# Swapping side chains on a nanobody against a TfoX/Sxy protein

The target is a TfoX/Sxy family DNA transformation protein from Actinospicaceae, possibly a single domain of it: MGTVIHGLSIDRAVNIGPVLSARLRSVGIESLEQLKRQGALEVWQLIAEQTPPEECVHTLLALEGAIRATRWTAIDQAERDRLVAAAGLDG

The starting binder is a nanobody: QVQLQESGGGLVQAGGSLRLSCAASGSISDALAVGWYRQAPGKQREFVAISFRDFENYAGSVKGRFTISRDNAKNTVYLQMNSLEPEDTAVYYCNVKQGGRDYWGQGTQVTVSA

A model of the two together, with the target as the first chain:
Amino acid sequence: MGTVIHGLSIDRAVNIGPVLSARLRSVGIESLEQLKRQGALEVWQLIAEQTPPEECVHTLLALEGAIRATRWTAIDQAERDRLVAAAGLDG
Amino acid sequence: QVQLQESGGGLVQAGGSLRLSCAASGSISDALAVGWYRQAPGKQREFVAISFRDFENYAGSVKGRFTISRDNAKNTVYLQMNSLEPEDTAVYYCNVKQGGRDYWGQGTQVTVSA
Repeated sequence: MGTVIHGLSIDRAVNIGPVLSARLRSVGIESLEQLKRQGALEVWQLIAEQTPPEECVHTLLALEGAIRATRWTAIDQAERDRLVAAAGLDG
Repeated sequence: QVQLQESGGGLVQAGGSLRLSCAASGSISDALAVGWYRQAPGKQREFVAISFRDFENYAGSVKGRFTISRDNAKNTVYLQMNSLEPEDTAVYYCNVKQGGRDYWGQGTQVTVSA
């Protein structure tokens, strides 16, 4: 079991591929530490317009998973549902 | 809809300061975020600064030297640029995220001479 390092470059964080990394950098999020300080919902709001509608739920969950250092599919279903509802994406 | 007009650019020597202004044609008090971007010749537009609620962030290359602010009563966004370097030379664009849309200004040229 590895130690999560908060100062990781954002493109090395779990769940964050090149496209999501570029969107995050375009709003000043360059490291996992910065993402963690701001929170998944807040950062998701900044990049939502850049995000295709069909990717919005996945993007939100990917950010939360990155903060937790886990694949987003490992987040409890109840917690995933709460996040989706908080973002106004339930439906 | 909101129209944005930047001003305050110009020629300045390295180490100098400039303050950019971005005047909005309507209220920006409900904007989700306001920001500044820049584009040097032959390069893609790049992030400079953003203000979102009580969150502010800056590109690494300008952190500590540039400060974003806004005056909602005047519908104006500012960028204070200190300790300017030749690498800061670019056209600077104001951005407002409001009502689910991005609004952009026409840009103002900043040139920093050695």

The site spans helical target residues, including Ser26, Val27, Gln38, Glu42, Gln45, Leu46 and Glu49, and a loop at Gly28 and Ile29. The nanobody meets it with all three binding loops (CDRs) and part of its framework. Numbering is sequential along each chain and follows no antibody scheme.

All structures and binding effects here are computed predictions, not laboratory measurements.

## A33V and F52R

The first mutant combines A33V with F52R and ranks far below the start. The binder's Phe52 rests against target Glu42 and Leu46, while its Ala33 grazes that leucine. After the swaps, no reliable binding pose emerges. A charge beside the leucine may be costly, but so may the bulkier valine.

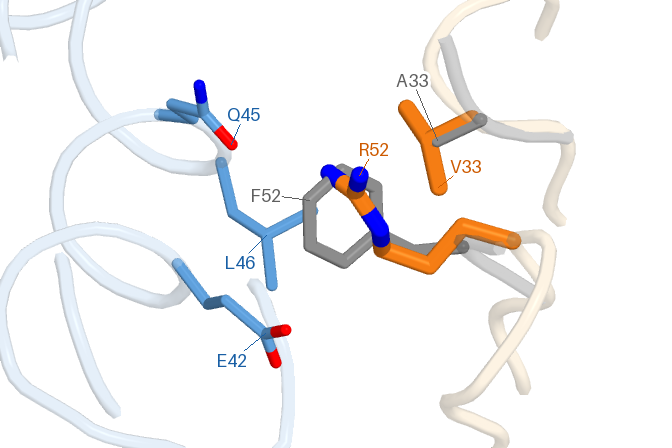
F52R and A33V overlaid on the earlier pose, with old side chains gray, new ones orange, and target Glu42, Gln45 and Leu46 blue. These views use one predicted model apiece and draw its polar contacts as dashes; the text goes by what most predictions agree on, which may be fewer bonds.

## R53G

With R53G, predicted affinity falls. Arg53, in CDR2, hydrogen-bonds to target Gln45. Glycine has no side chain to make that bond and can loosen a loop, either of which could explain the mutant's uncertain placement.

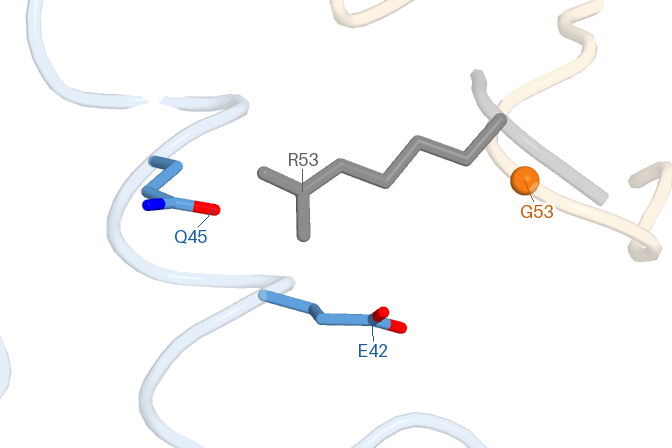
R53G beside target Glu42 and Gln45.

## R53T and A59S

Pairing R53T with A59S also ranks lower. The binder's Ala59 has no consistent target contact, so suspicion falls on the threonine, probably too short to replace arginine at target Gln45. The mutant's pose is too unsure to confirm this.

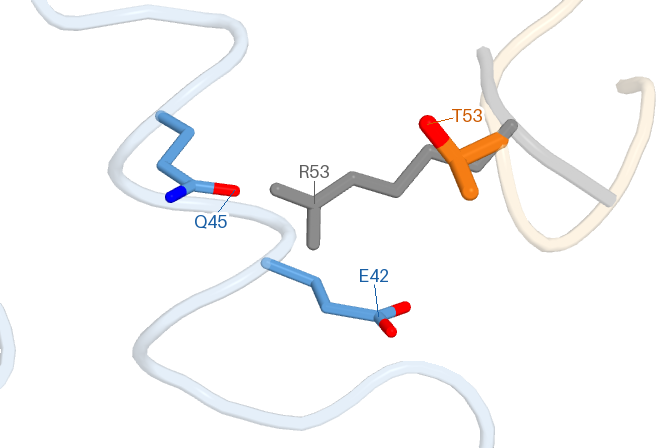
R53T overlaid on the earlier pose, near target Glu42 and Gln45.

## N57T and G100D

Predicted affinity falls steeply with N57T and G100D. The binder's Asn57 hydrogen-bonds to the backbone of target Gly28, and Gly100 in CDR3 brushes target Glu49. The mutant has no settled position, perhaps because it loses that bond, brings two acids together, or both.

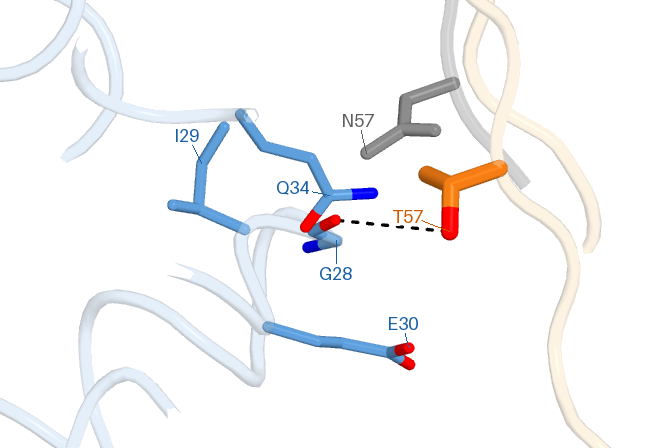
N57T with target Gly28, Ile29, Glu30 and Gln34.

## R53Y

R53Y ranks far lower than the start. Tyrosine can hydrogen-bond, but its rigid, neutral ring seems a poor substitute for the flexible, charged arginine that reaches target Gln45. No dependable complex is predicted.

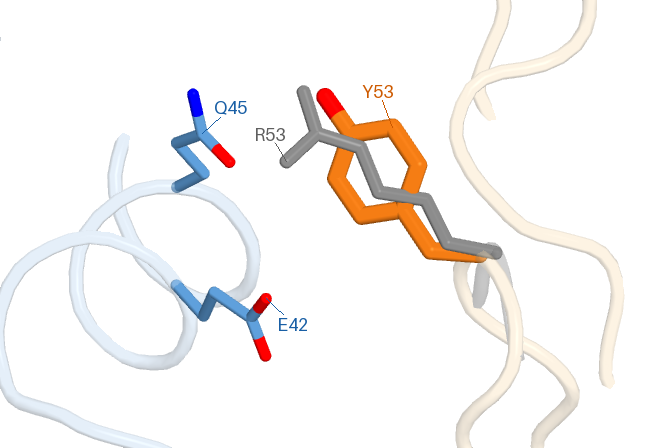
R53Y superimposed on the earlier pose, beside target Glu42 and Gln45.

## R53V

The R53V swap brings a large fall in predicted affinity. Valine's short, nonpolar side chain cannot hydrogen-bond to target Gln45, and the pose becomes uncertain. The replacements so far suggest that arginine's reach and charge both matter.

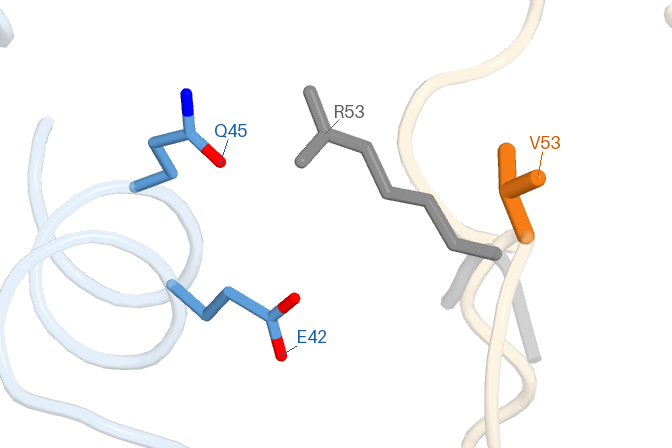
R53V placed on the earlier pose, with target Glu42 and Gln45.

## G100Y and D102F

Together, G100Y and D102F rank lower. The binder's Gly100 skims target Glu49, and its Asp102 lies against that glutamate, making a backbone hydrogen bond despite their like charges. Phenylalanine removes the repulsion, yet the mutant lacks a clear pose. Two new rings may crowd CDR3.

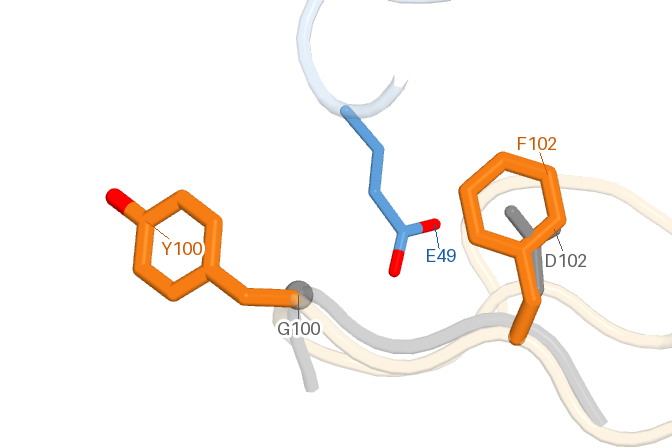
D102F and G100Y overlaid on the earlier pose, near target Glu49.

## A33T and G100D

The mutant carrying A33T and G100D ranks far lower. Light contacts with target Leu46 and Glu49 give way to an unresolved interface. Branching at binder position 33 and an acid at 100 have each appeared in a losing pair already, but neither has been isolated.

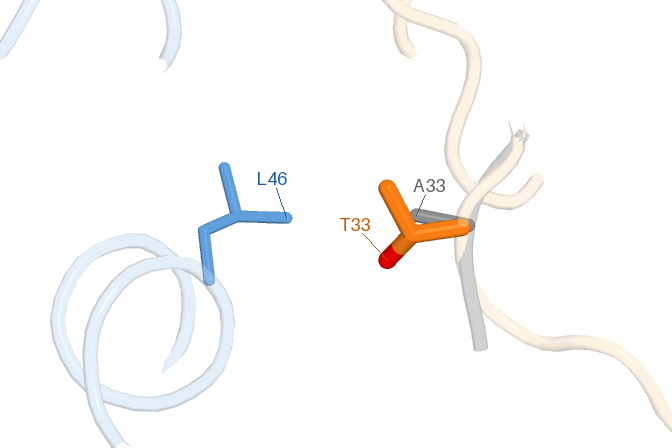
A33T set on the earlier pose, beside target Leu46.

## Q98R and G99S

With Q98R and G99S, predicted affinity rises, making this the best design so far. Neither CDR3 position touches the target consistently, before or after. Elsewhere, the nanobody's Lys63 gains a salt bridge to target Glu30. The benefit may be indirect, as local contacts do not explain it.

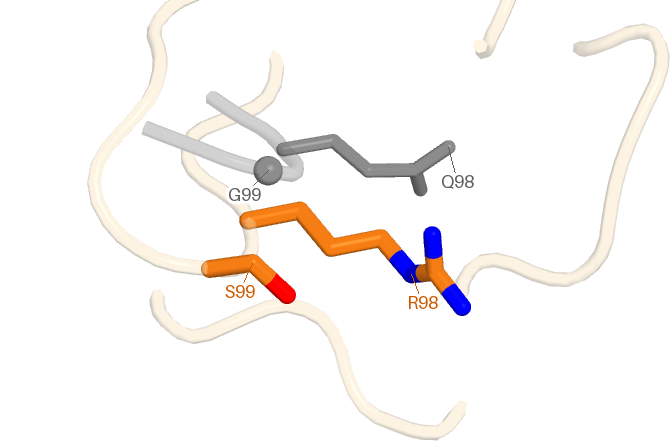
Q98R and G99S, with no target residue near enough to draw.

## Y58A and R101V

Adding Y58A and R101V ranks higher, and both swaps are kept. Binder positions 58 and 101 still only graze target Glu30 and Glu49, respectively. The binder's Asn57, however, gains a hydrogen bond to target Glu30 and stops packing against Gly28. Trimming the neighboring tyrosine might let it shift, though the valine could contribute.

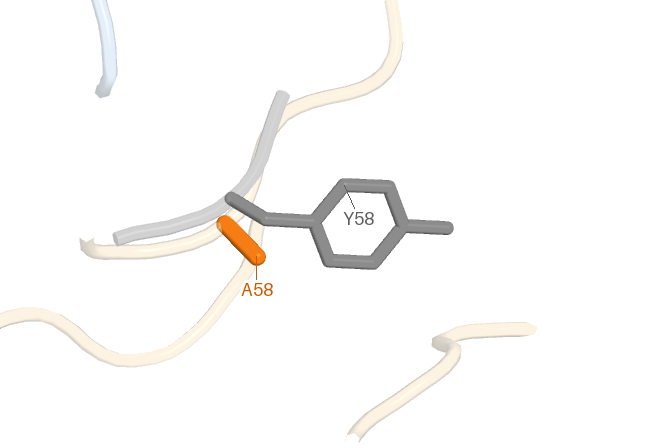
Y58A, with no target residue within drawing range.

## R53L and D102N

R53L with D102N ranks far below the best design so far. In that design, the binder's Arg53 now forms a salt bridge with target Glu42, which leucine cannot do. Asparagine should ease repulsion at target Glu49, so the lost bridge is the likelier cause, although the mutant cannot be placed reliably.

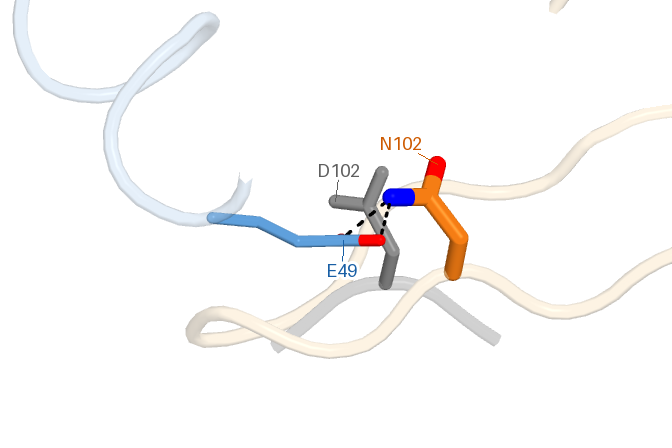
D102N next to target Glu49.

## A33D and K97Y

Predicted affinity falls sharply with A33D and K97Y. The binder's Lys97 leans on target Leu46, which its Ala33 also brushes. The mutant finds no convincing fit, plausibly because aspartate is costly to bury beside leucine or tyrosine needs too much room.

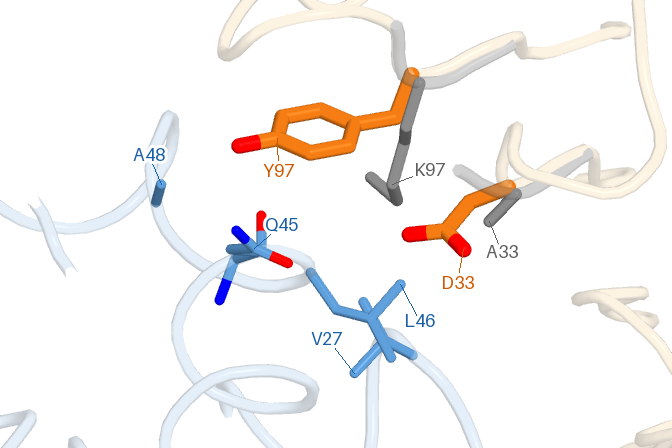
K97Y and A33D overlaid on the earlier pose, with target Val27, Gln45, Leu46 and Ala48.

## F52Y and K97N

The combination of F52Y and K97N ranks far lower. Beforehand, the binder's Phe52 contacts target Gln38, Glu42 and Leu46, and its Lys97 shares that leucine. Afterward, the pose is doubtful. An added hydroxyl and a short amide may both suit this nonpolar spot poorly.

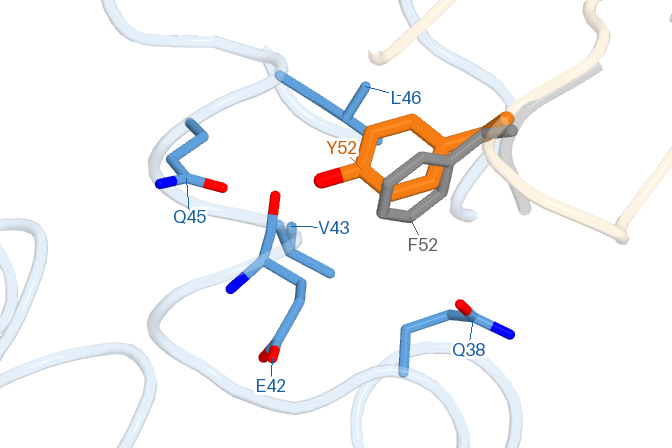
F52Y laid on the earlier pose, among target Gln38, Glu42, Val43, Gln45 and Leu46.

## F52L and F55W

F52L and F55W raise predicted affinity, and both carry forward. The binder's smaller Leu52 keeps target Leu46 while releasing Gln38 and Glu42. At binder position 55, tryptophan retains target Ile29, Gln34 and Gln38, trades Gly28 for Arg37, and adds a hydrogen bond to Gln38. The binder's Lys97 also picks up target Val27.

Tryptophan offers a broader ring and an NH donor that phenylalanine lacks. Leucine may make room for it, but their contributions cannot be separated.

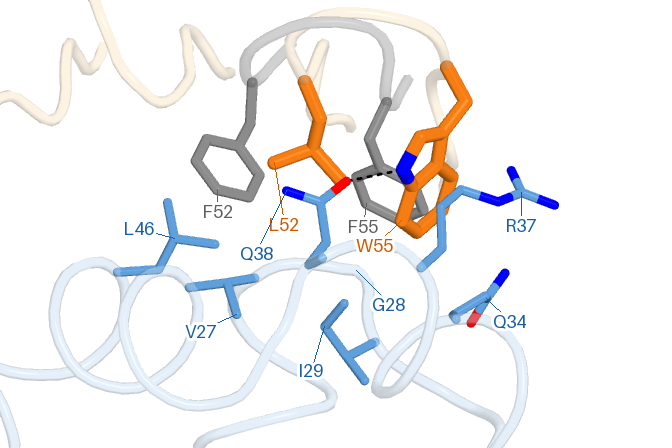
F55W and F52L with target residues including Ile29, Gln34, Arg37, Gln38 and Leu46.

## L52W and K97R

Introducing L52W and K97R sends the ranking far down. The binder's Leu52 and Lys97 both sit against target Leu46, with the lysine also touching target Val27. Both replacements are larger, so crowding could explain why no clear pose remains.

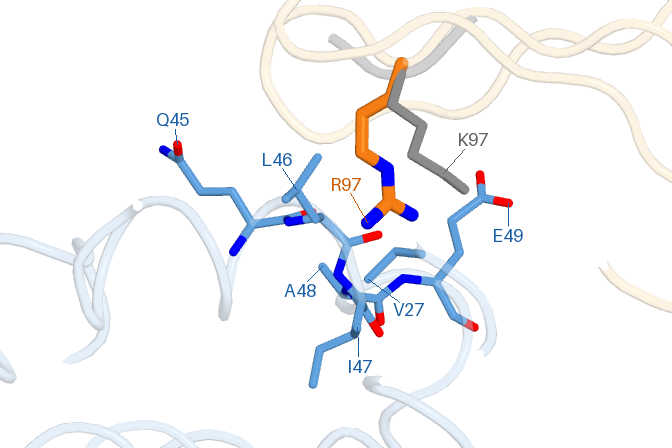
K97R overlaid on the earlier pose, near target residues including Val27, Leu46 and Glu49.

## W55Q and D102R

For W55Q plus D102R, predicted affinity falls a long way. Glutamine lacks the broad face that the binder's Trp55 spreads over target Ile29, Gln34, Arg37 and Gln38. Arginine could in principle attract target Glu49 where aspartate repels it, but the mutant yields no trustworthy pose to show such a pairing.

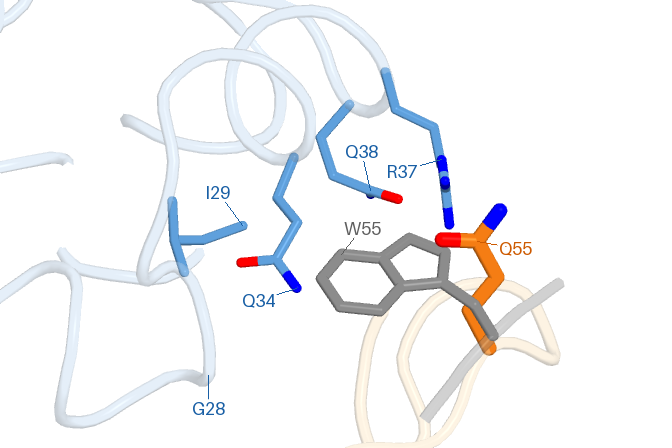
W55Q superimposed on the earlier pose, with target Gly28, Ile29, Gln34, Arg37 and Gln38.

## G100T

G100T ranks higher and is kept. The binder's Gly100 only skims target Gln45, Ala48 and Glu49, whereas threonine nestles against target Trp44, Gln45 and Ala48. A compact side chain appears to fill spare space along the helix, even as the binder's Lys97 loses contact with target Val27.

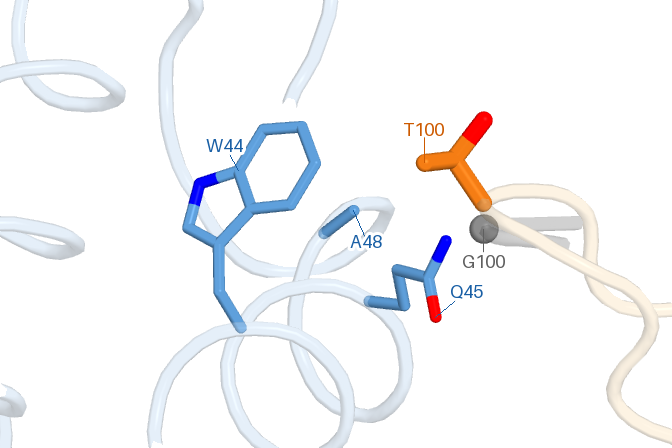
G100T against target Trp44, Gln45 and Ala48.

## The design with F52L, F55W, Y58A, Q98R, G99S, G100T and R101V

The overall best design ranks far higher than the start: QVQLQESGGGLVQAGGSLRLSCAASGSISDALAVGWYRQAPGKQREFVAISLRDWENAAGSVKGRFTISRDNAKNTVYLQMNSLEPEDTAVYYCNVKRSTVDYWGQGTQVTVSA

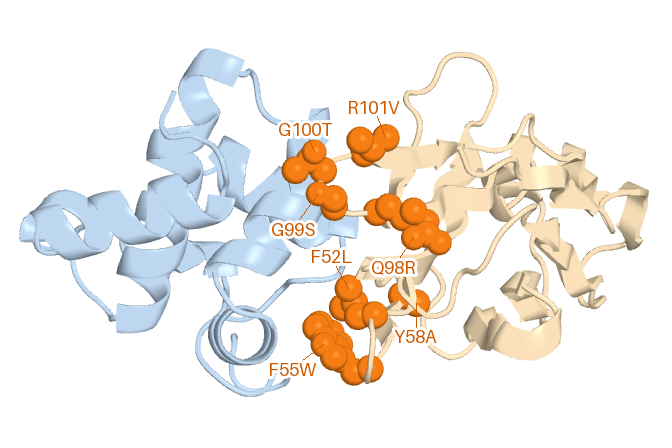
The final complex, with the target pale blue, the binder pale orange and changed side chains as orange spheres.

## What this target wants

The predictions favor an interface centered on CDR2. Keep the binder's Arg53 opposite target Glu42, since every mutant replacing it ranks lower. A modest hydrophobic residue at binder position 52 suits target Leu46, paired with tryptophan at 55 to cover target Ile29 and hydrogen-bond to Gln38. In CDR3, Lys97 flanks the same leucine, and threonine at 100 is the only swap shown to raise predicted affinity alone.

Around this core, the binder's Asp54 and Lys63 form salt bridges with target Arg37 and Glu30, respectively, and its Asn57 hydrogen-bonds to target Gly28 and Glu30. The binder's Tyr37, Phe47 and Ile50 cover target Ser26 to Gly28, and its Leu32 meets target Glu42, Gln45 and Leu46. Of these supporting residues, only Asn57 is ever varied.

Although the evidence comes from paired swaps, the predictions disfavor extra bulk or polarity at binder positions 33 and 52, replacing its Lys97, and aspartate or tyrosine at its position 100. They also give no support to replacing the binder's Asp102, which makes a backbone hydrogen bond to target Glu49 despite the apparent charge mismatch.